The target is a helix-turn-helix transcriptional regulator from a Saprospiraceae bacterium, possibly a single domain of the full protein.

Target sequence: MQDYNNLINQLKARKEELSLTQEQIADRMQTERVRVNELFSPKKTNMTVKTLLKLCKALNVTIQINPNSTKSSLT

The site is mostly helical, comprising Asn9, Lys12, Ala13, Arg14, Glu16, Glu17, Leu18 and Gln24, with Ser19 in a loop. The binder is a 123-residue nanobody, numbered sequentially along its chain.

Starting design: QVQLVETGGGLVQAGGSLRLSCVASGGTSSIYSMGWFRQAPGKERDFVAGIRIYNGNTYYQDSVKGRFTISRDNAKNTVYLQMNSLKPEDTAVYYCKAVLRTDSNGTGFKHVWGRGTLVTVSS

Predicted complex (target, then binder):
Amino acid sequence: MQDYNNLINQLKARKEELSLTQEQIADRMQTERVRVNELFSPKKTNMTVKTLLKLCKALNVTIQINPNSTKSSLT
Amino acid sequence: QVQLVETGGGLVQAGGSLRLSCVASGGTSSIYSMGWFRQAPGKERDFVAGIRIYNGNTYYQDSVKGRFTISRDNAKNTVYLQMNSLKPEDTAVYYCKAVLRTDSNGTGFKHVWGRGTLVTVSS
Repeated sequence: MQDYNNLINQLKARKEELSLTQEQIADRMQTERVRVNELFSPKKTNMTVKTLLKLCKALNVTIQINPNSTKSSLT
Repeated sequence: QVQLVETGGGLVQAGGSLRLSCVASGGTSSIYSMGWFRQAPGKERDFVAGIRIYNGNTYYQDSVKGRFTISRDNAKNTVYLQMNSLKPEDTAVYYCKAVLRTDSNGTGFKHVWGRGTLVTVSS
């Protein structure tokens, strides 16, 4: 839950950084403004990976998977 | 309350360079990121470049990538936009923008705008 909320907060900040309205994001995602509003709702607890990737594309961000920094390379 | 003041606009020949400055004052500890937008006559205000204060990461509109550089003076709450290889289509009023956190938990954001500075690129 914390990681999901942190991700959504980063996307909210990105929306503000780009000065995009929810309607503009909805147009980019080819969906309704009400749907975009639900994606940013504090009551929303998940979304599909497909939806997340569409949202990231609308906000001009990409998701990268980075290996954890661990001591496993020493063992 | 954060206030932003832009300077450095003016008239320049195509291929030339300008450096814009944006000085932030007031409660600047709430600033999450700063950036530049531009508005050409008859058009909407468009994103140009931004920088995140906490890590220095920068991001650019594709059309300015490689020609414009955003930077920050860590000591002075100032961001710069170095604009090189200027083209007539870069002509616009350039606005500084700051994104502010509204709470300590990092769940809310708002923004403030500067007054803008005119950049005119003649052919």

All structures and outcomes here are computed predictions, and none comes from an experiment. Each variant is compared with the baseline, the best design up to that point. Substitutions always refer to the binder.

The first variant combines V99R and K110F in CDR3. Val99 lies against target Glu16 and Glu17, while Lys110 only grazes Glu16. It ranks far lower, and the nanobody cannot be placed reliably. Arginine would complement the glutamates in charge, but may be too long for the space valine fills; the lysine's lost charge could also matter.

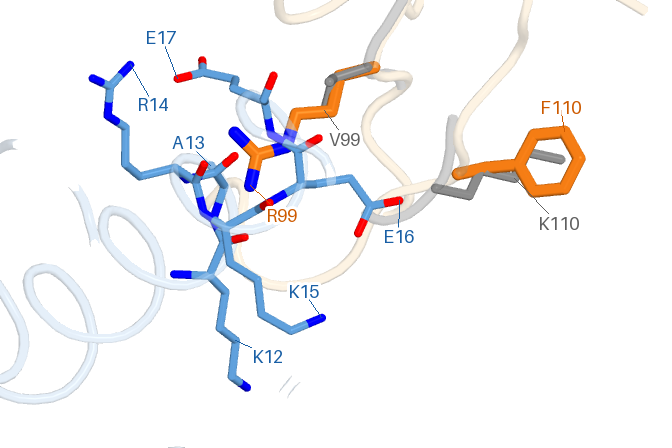
V99R and K110F laid onto the baseline pose near target Glu16 and Glu17, with old side chains gray, new ones orange and target residues blue. The close-ups each come from a single predicted structure, whose polar contacts are dashed; only those that persist from model to model count as bonds in the text.

Y59W in CDR2 comes with V99T and F109L in CDR3. Tyr59 rests against target Arg14 and hydrogen-bonds to Glu17, Val99 meets Glu16 and Glu17, and Phe109 covers Lys12, Ala13 and Glu16. The result is a large predicted loss, with no dependable binding geometry. A bulkier ring at 59, a hydroxyl at 99 or a smaller side chain at 109 could each disturb the fit.

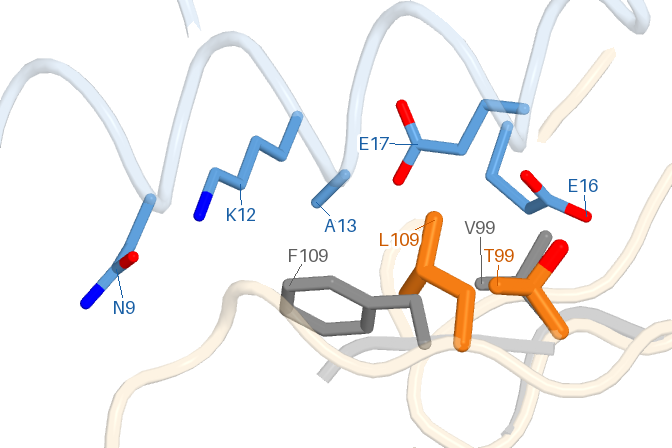
F109L and V99T laid onto the baseline pose beside target Lys12, Ala13, Glu16 and Glu17.

L100V and T107S each shorten a CDR3 side chain. Leu100 has no lasting target contact, and Thr107 brushes Asn9 and Lys12. The ranking is essentially unchanged, and the baseline stays. Val100 and Ser107 remain just as peripheral, which probably explains the tolerance.

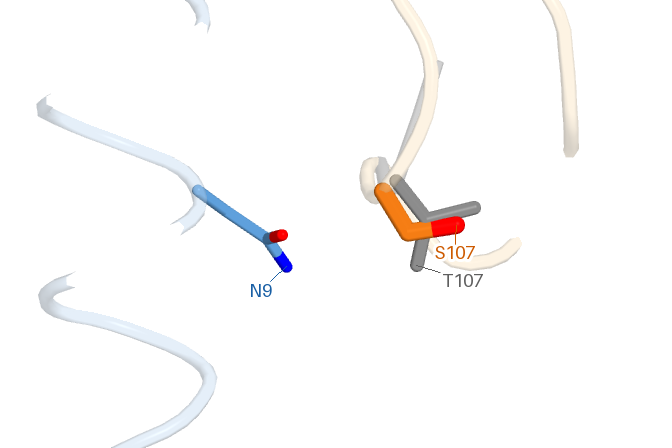
T107S beside target Asn9.

The next variant pairs S33R in CDR1 with G106H in CDR3. Ser33 sits against target Glu17 and hydrogen-bonds to it, while Gly106 lightly touches Asn9. The pair is expected to hurt considerably, and the modelled complex is uncertain. Both substitutions put large side chains where small residues approach the helix, so crowding is plausible.

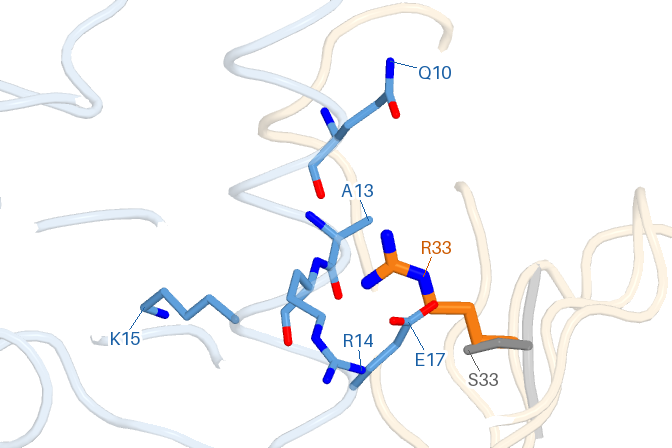
S33R laid onto the baseline pose near target Ala13, Arg14 and Glu17.

R52A in CDR2 accompanies T107Y. Arg52 lies along target Glu17 and forms a salt bridge with it, whereas Thr107 is at the edge, near Asn9 and Lys12. This variant is far inferior by the score and has no well-defined placement. Alanine cannot make the salt bridge, a likely cause, although the added tyrosine may contribute.

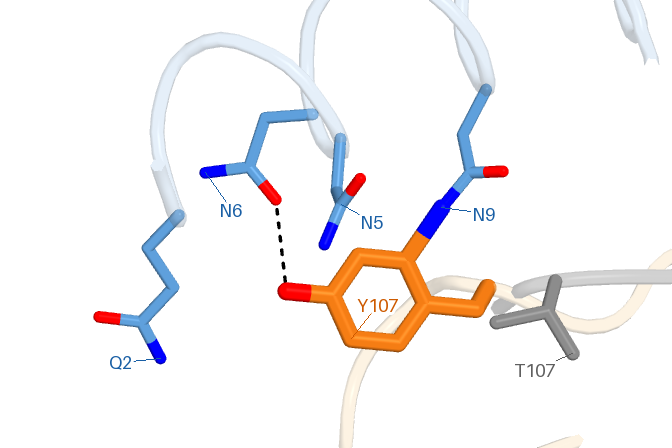
T107Y near target Asn5, Asn6 and Asn9.

Y59D and H111Q act on opposite sides of the site. Tyr59 contacts target Arg14 and Glu17, and His111 in CDR3 leans on Glu16 and hydrogen-bonds to it. The variant ranks higher and becomes the baseline. Asp59 forms a salt bridge with Arg14, while Gln111 hydrogen-bonds to Ser19 and to both the side chain and backbone of Glu16. Binder Lys97 gives up its bond to Ser19 and gains one to the Glu17 backbone. Charge pairing and an amide that both donates and accepts hydrogen bonds could each explain the gain.

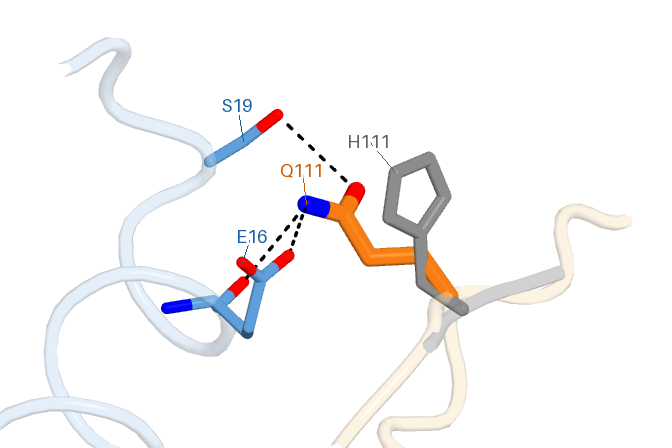
H111Q beside target Glu16 and Ser19.

M34V in CDR1 is tested with T107S. Met34 makes no consistent target contact, and Thr107 now rests against Asn9. The variant ranks about level with the baseline and is not kept. Val34 stays out of the interface and Ser107 skims Asn9 and Lys12. Binder Lys97 loses its packing against Glu17 and Gln111 its hydrogen bond to Ser19, apparently at little cost.

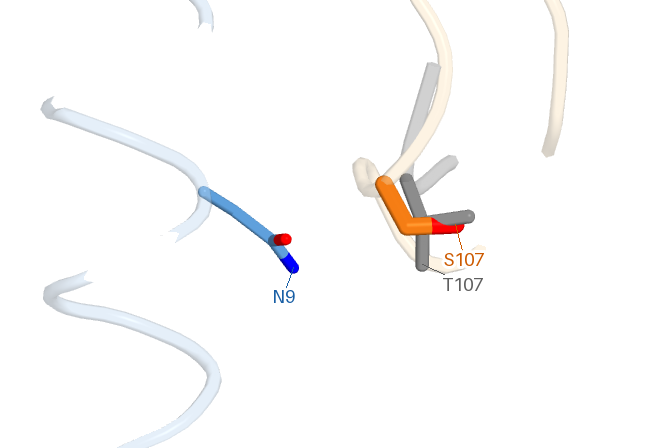
T107S next to target Asn9.

S33T and R52Q alter partners of target Glu17, to which Ser33 donates a hydrogen bond and Arg52 makes a salt bridge. A large predicted loss follows, and the binding mode is unresolved. Glutamine lacks the positive charge and threonine adds a methyl group close to the glutamate, so either may spoil its recognition.

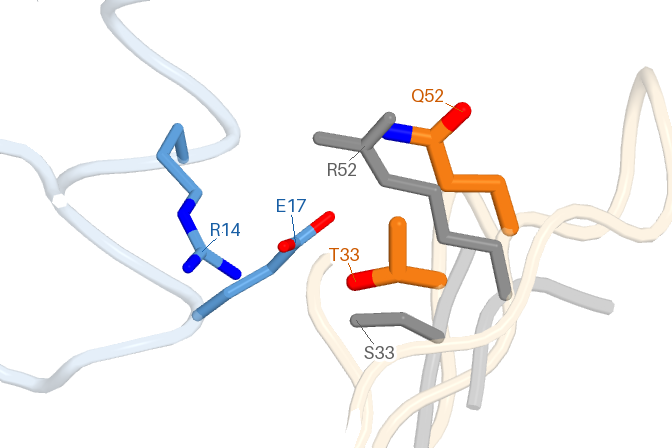
R52Q and S33T near target Arg14 and Glu17.

Another variant carries Y32R in CDR1 with R52K and D59E. Tyr32 lies on target Ala13, Arg52 pairs with Glu17, and Asp59 pairs with Arg14. It ranks much worse and yields no trustworthy complex. The charges at 52 and 59 are preserved, so reach and geometry may matter too, but replacing the ring at 32 could be enough to explain the result.

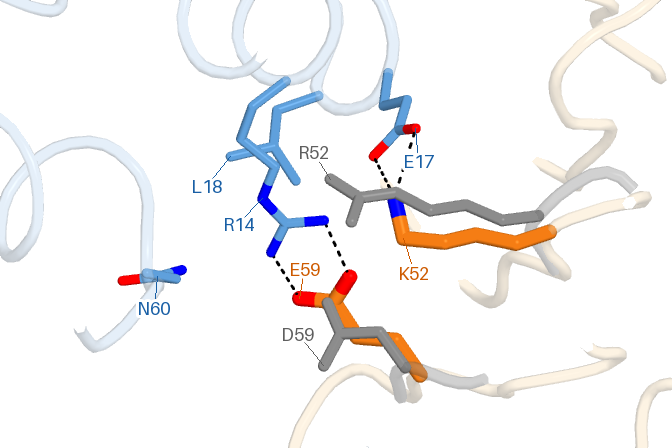
R52K and D59E near target Arg14, Glu17 and Leu18.

Y54G in CDR2 joins K97N and T107S in CDR3. Tyr54 has no persistent target contact, Lys97 hydrogen-bonds to the backbone of Glu16 and Glu17, and Thr107 rests against Asn9. The combination is expected to help, and all three are carried forward. Gly54 makes no contact and Asn97 only brushes Glu16, but the Ser107 backbone hydrogen-bonds to Lys12 and framework Trp113 settles against Ser19. Since T107S brought no gain in its earlier pairings, the benefit may come from the other substitutions or from a joint resettling of CDR3.

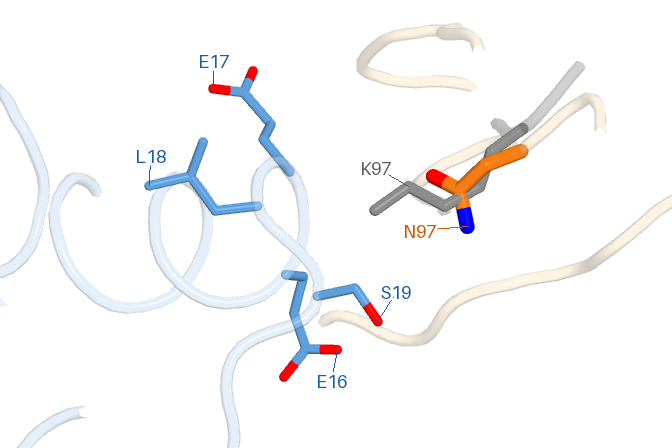
K97N near target Glu16, Glu17, Leu18 and Ser19.

D59Y is then paired with Q111N. Asp59 holds the salt bridge to target Arg14, and Gln111 lies against Glu16 and Ser19, hydrogen-bonding to both. The variant ranks far lower, with no reliable docking. Tyrosine was workable in the starting design but cannot pair charges with Arg14, and asparagine may be too short to span glutamine's partners.

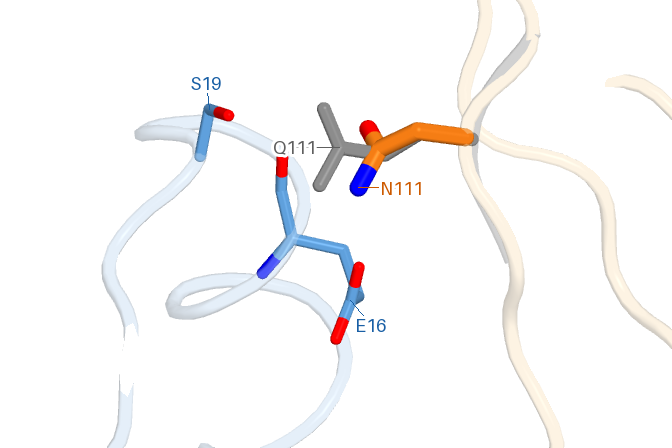
Q111N laid onto the baseline pose beside target Glu16 and Ser19.

D59L and G106P replace the aspartate facing target Arg14 and a glycine whose backbone now hydrogen-bonds to Asn9. By the score the pair is greatly inferior, and its position on the target is uncertain. Leucine offers the arginine no charge, while proline restricts the loop and has no backbone NH, so both polar links may suffer.

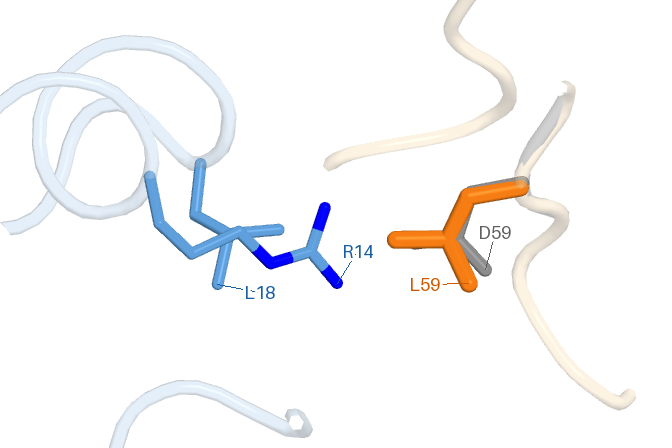
D59L laid onto the baseline pose near target Arg14 and Leu18.

D59I comes with F109L. Asp59 pairs with target Arg14, and the Phe109 ring covers Lys12 and Ala13. The predicted loss is large, and no clear binding arrangement emerges. Isoleucine removes the salt bridge, and leucine probably covers the alanine and the lysine's hydrocarbon stem less well than a flat ring. Their effects cannot be separated.

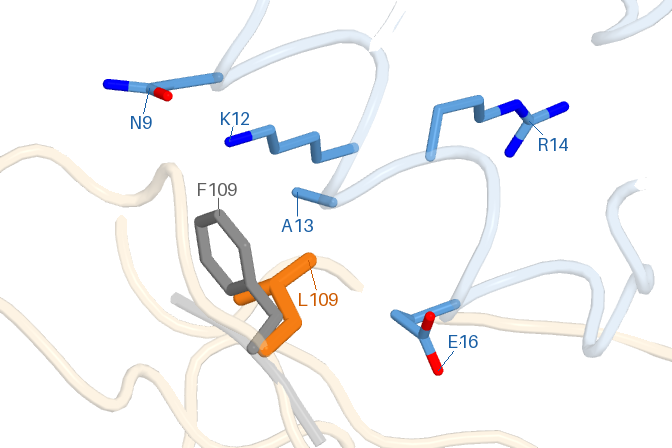
F109L laid onto the baseline pose near target Lys12, Ala13 and Glu16.

Y32F, S33A and G106A each change very little in size. Tyr32 contacts target Ala13 and Glu17, Ser33 hydrogen-bonds to Glu17, and the Gly106 backbone bonds to Asn9. The variant ranks worse, though it keeps a defined pose. Phe32 retains the tyrosine's contacts, but Ala33 touches Glu17 without a hydrogen bond and Ala106 only grazes Asn9. The missing hydrogen bonds are the likelier cause.

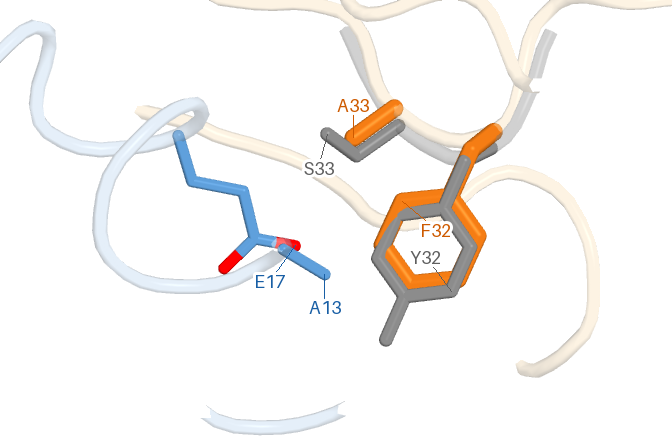
Y32F and S33A beside target Ala13 and Glu17.

S107T and F109I both lie in CDR3, where the Ser107 backbone bonds to target Lys12 and Phe109 covers Lys12 and Ala13. They are expected to hurt badly, and the complex cannot be modelled with confidence. Threonine and serine were interchangeable at 107 in earlier baselines, which points tentatively to the loss of the aromatic ring.

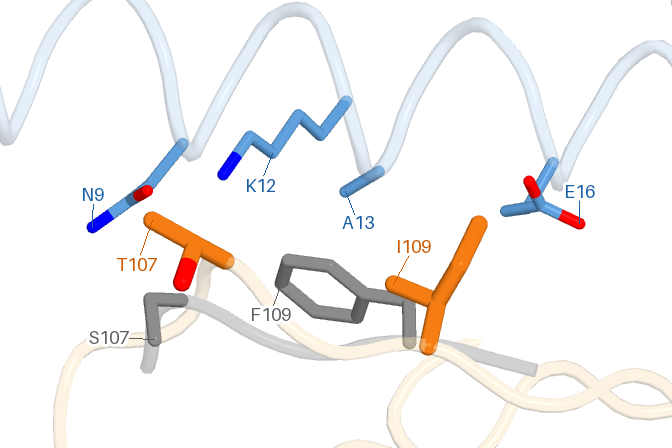
F109I and S107T laid onto the baseline pose near target Asn9, Lys12, Ala13 and Glu16.

D59Y, S107G and Q111F replace residues that bond to target Arg14, to Lys12, and to Glu16 and Ser19, respectively. The variant ranks far below the baseline and lacks a settled placement. The salt bridge is no longer possible, phenylalanine cannot reproduce glutamine's hydrogen bonds, and glycine may loosen the loop.

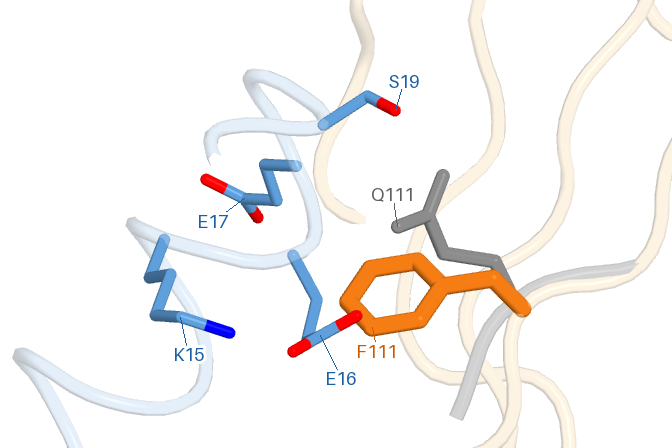
Q111F laid onto the baseline pose near target Glu16 and Ser19.

S107G is also tested with Q111H, again changing the residue linked to target Lys12 and the one spanning Glu16 and Ser19. This is a large predicted loss. His111 touches both partners but hydrogen-bonds only to Glu16, and Gly107 merely skims Asn9 and Lys12. The hydrogen bonds from binder Ser33 to Glu17 and Gly106 to Asn9 disappear, as does the Val99 contact with Glu17. Histidine was tolerated in the starting design, so a more flexible CDR3 may share responsibility for this wider loosening.

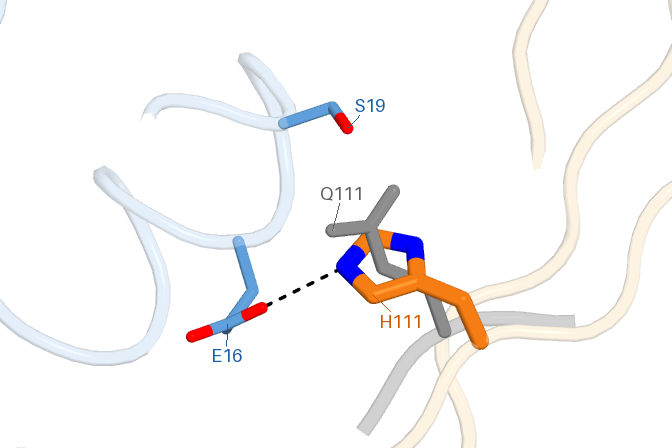
Q111H beside target Glu16 and Ser19.

N57L in CDR2 and G108S in CDR3 change residues with no sustained target contact. The variant is superior by the score and becomes the baseline. Neither new side chain engages the target, and the only new feature is that binder Arg52 lies near target Arg14, a like-charge approach that would not normally help. The contacts do not explain the gain, though an effect on loop shape is possible.

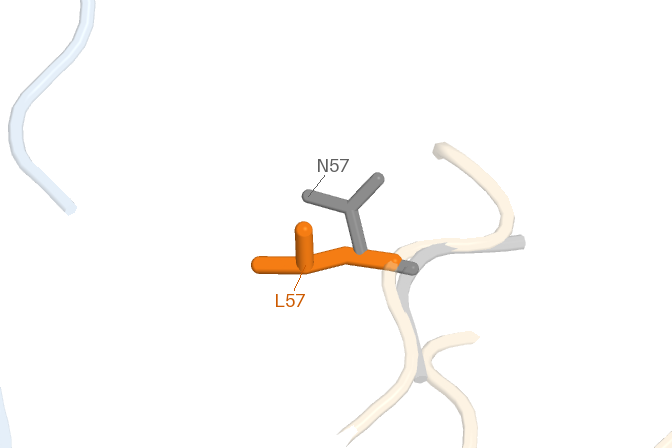
N57L, with no target residue close enough to be drawn.

This variant is the best design overall, carrying Y54G, N57L, Y59D, K97N, T107S, G108S and H111Q. It ranks far higher than the starting design, and its predicted interface is moderately confident.

Final design: QVQLVETGGGLVQAGGSLRLSCVASGGTSSIYSMGWFRQAPGKERDFVAGIRIGNGLTDYQDSVKGRFTISRDNAKNTVYLQMNSLKPEDTAVYYCNAVLRTDSNGSSFKQVWGRGTLVTVSS

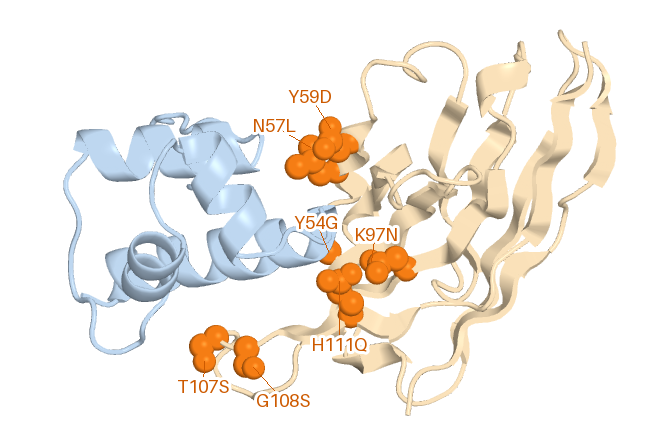
The whole final complex, with the target pale blue, the binder pale orange and side chains that differ from the start as orange spheres.

The predictions favor a binder that surrounds target Glu17 with a small hydrogen-bond donor at 33, an arginine at 52 and a compact nonpolar residue, valine, at 99. They favor aspartate at 59 opposite target Arg14, and glutamine at 111 to reach Glu16 and Ser19. Aromatic rings supply most of the packing: binder Tyr32 and Phe109 on the helix around Ala13, and framework Phe37, Phe47 and Trp113 around Leu18 and Ser19, although those framework residues were never varied. Gly106 and Ser107 suit a CDR3 whose backbone bonds to target Asn9 and Lys12.

The predictions argue against replacing Arg52, putting bulk at 33, 99 or 106, placing a nonpolar residue at 59, using glycine at 107, or trading the ring at 109 for an aliphatic side chain. Positions 34 and 100 appear tolerant, and non-contacting loop positions such as 54, 57 and 108 are worth varying. Because every variant changes several residues together, each preference remains an inference from combined effects.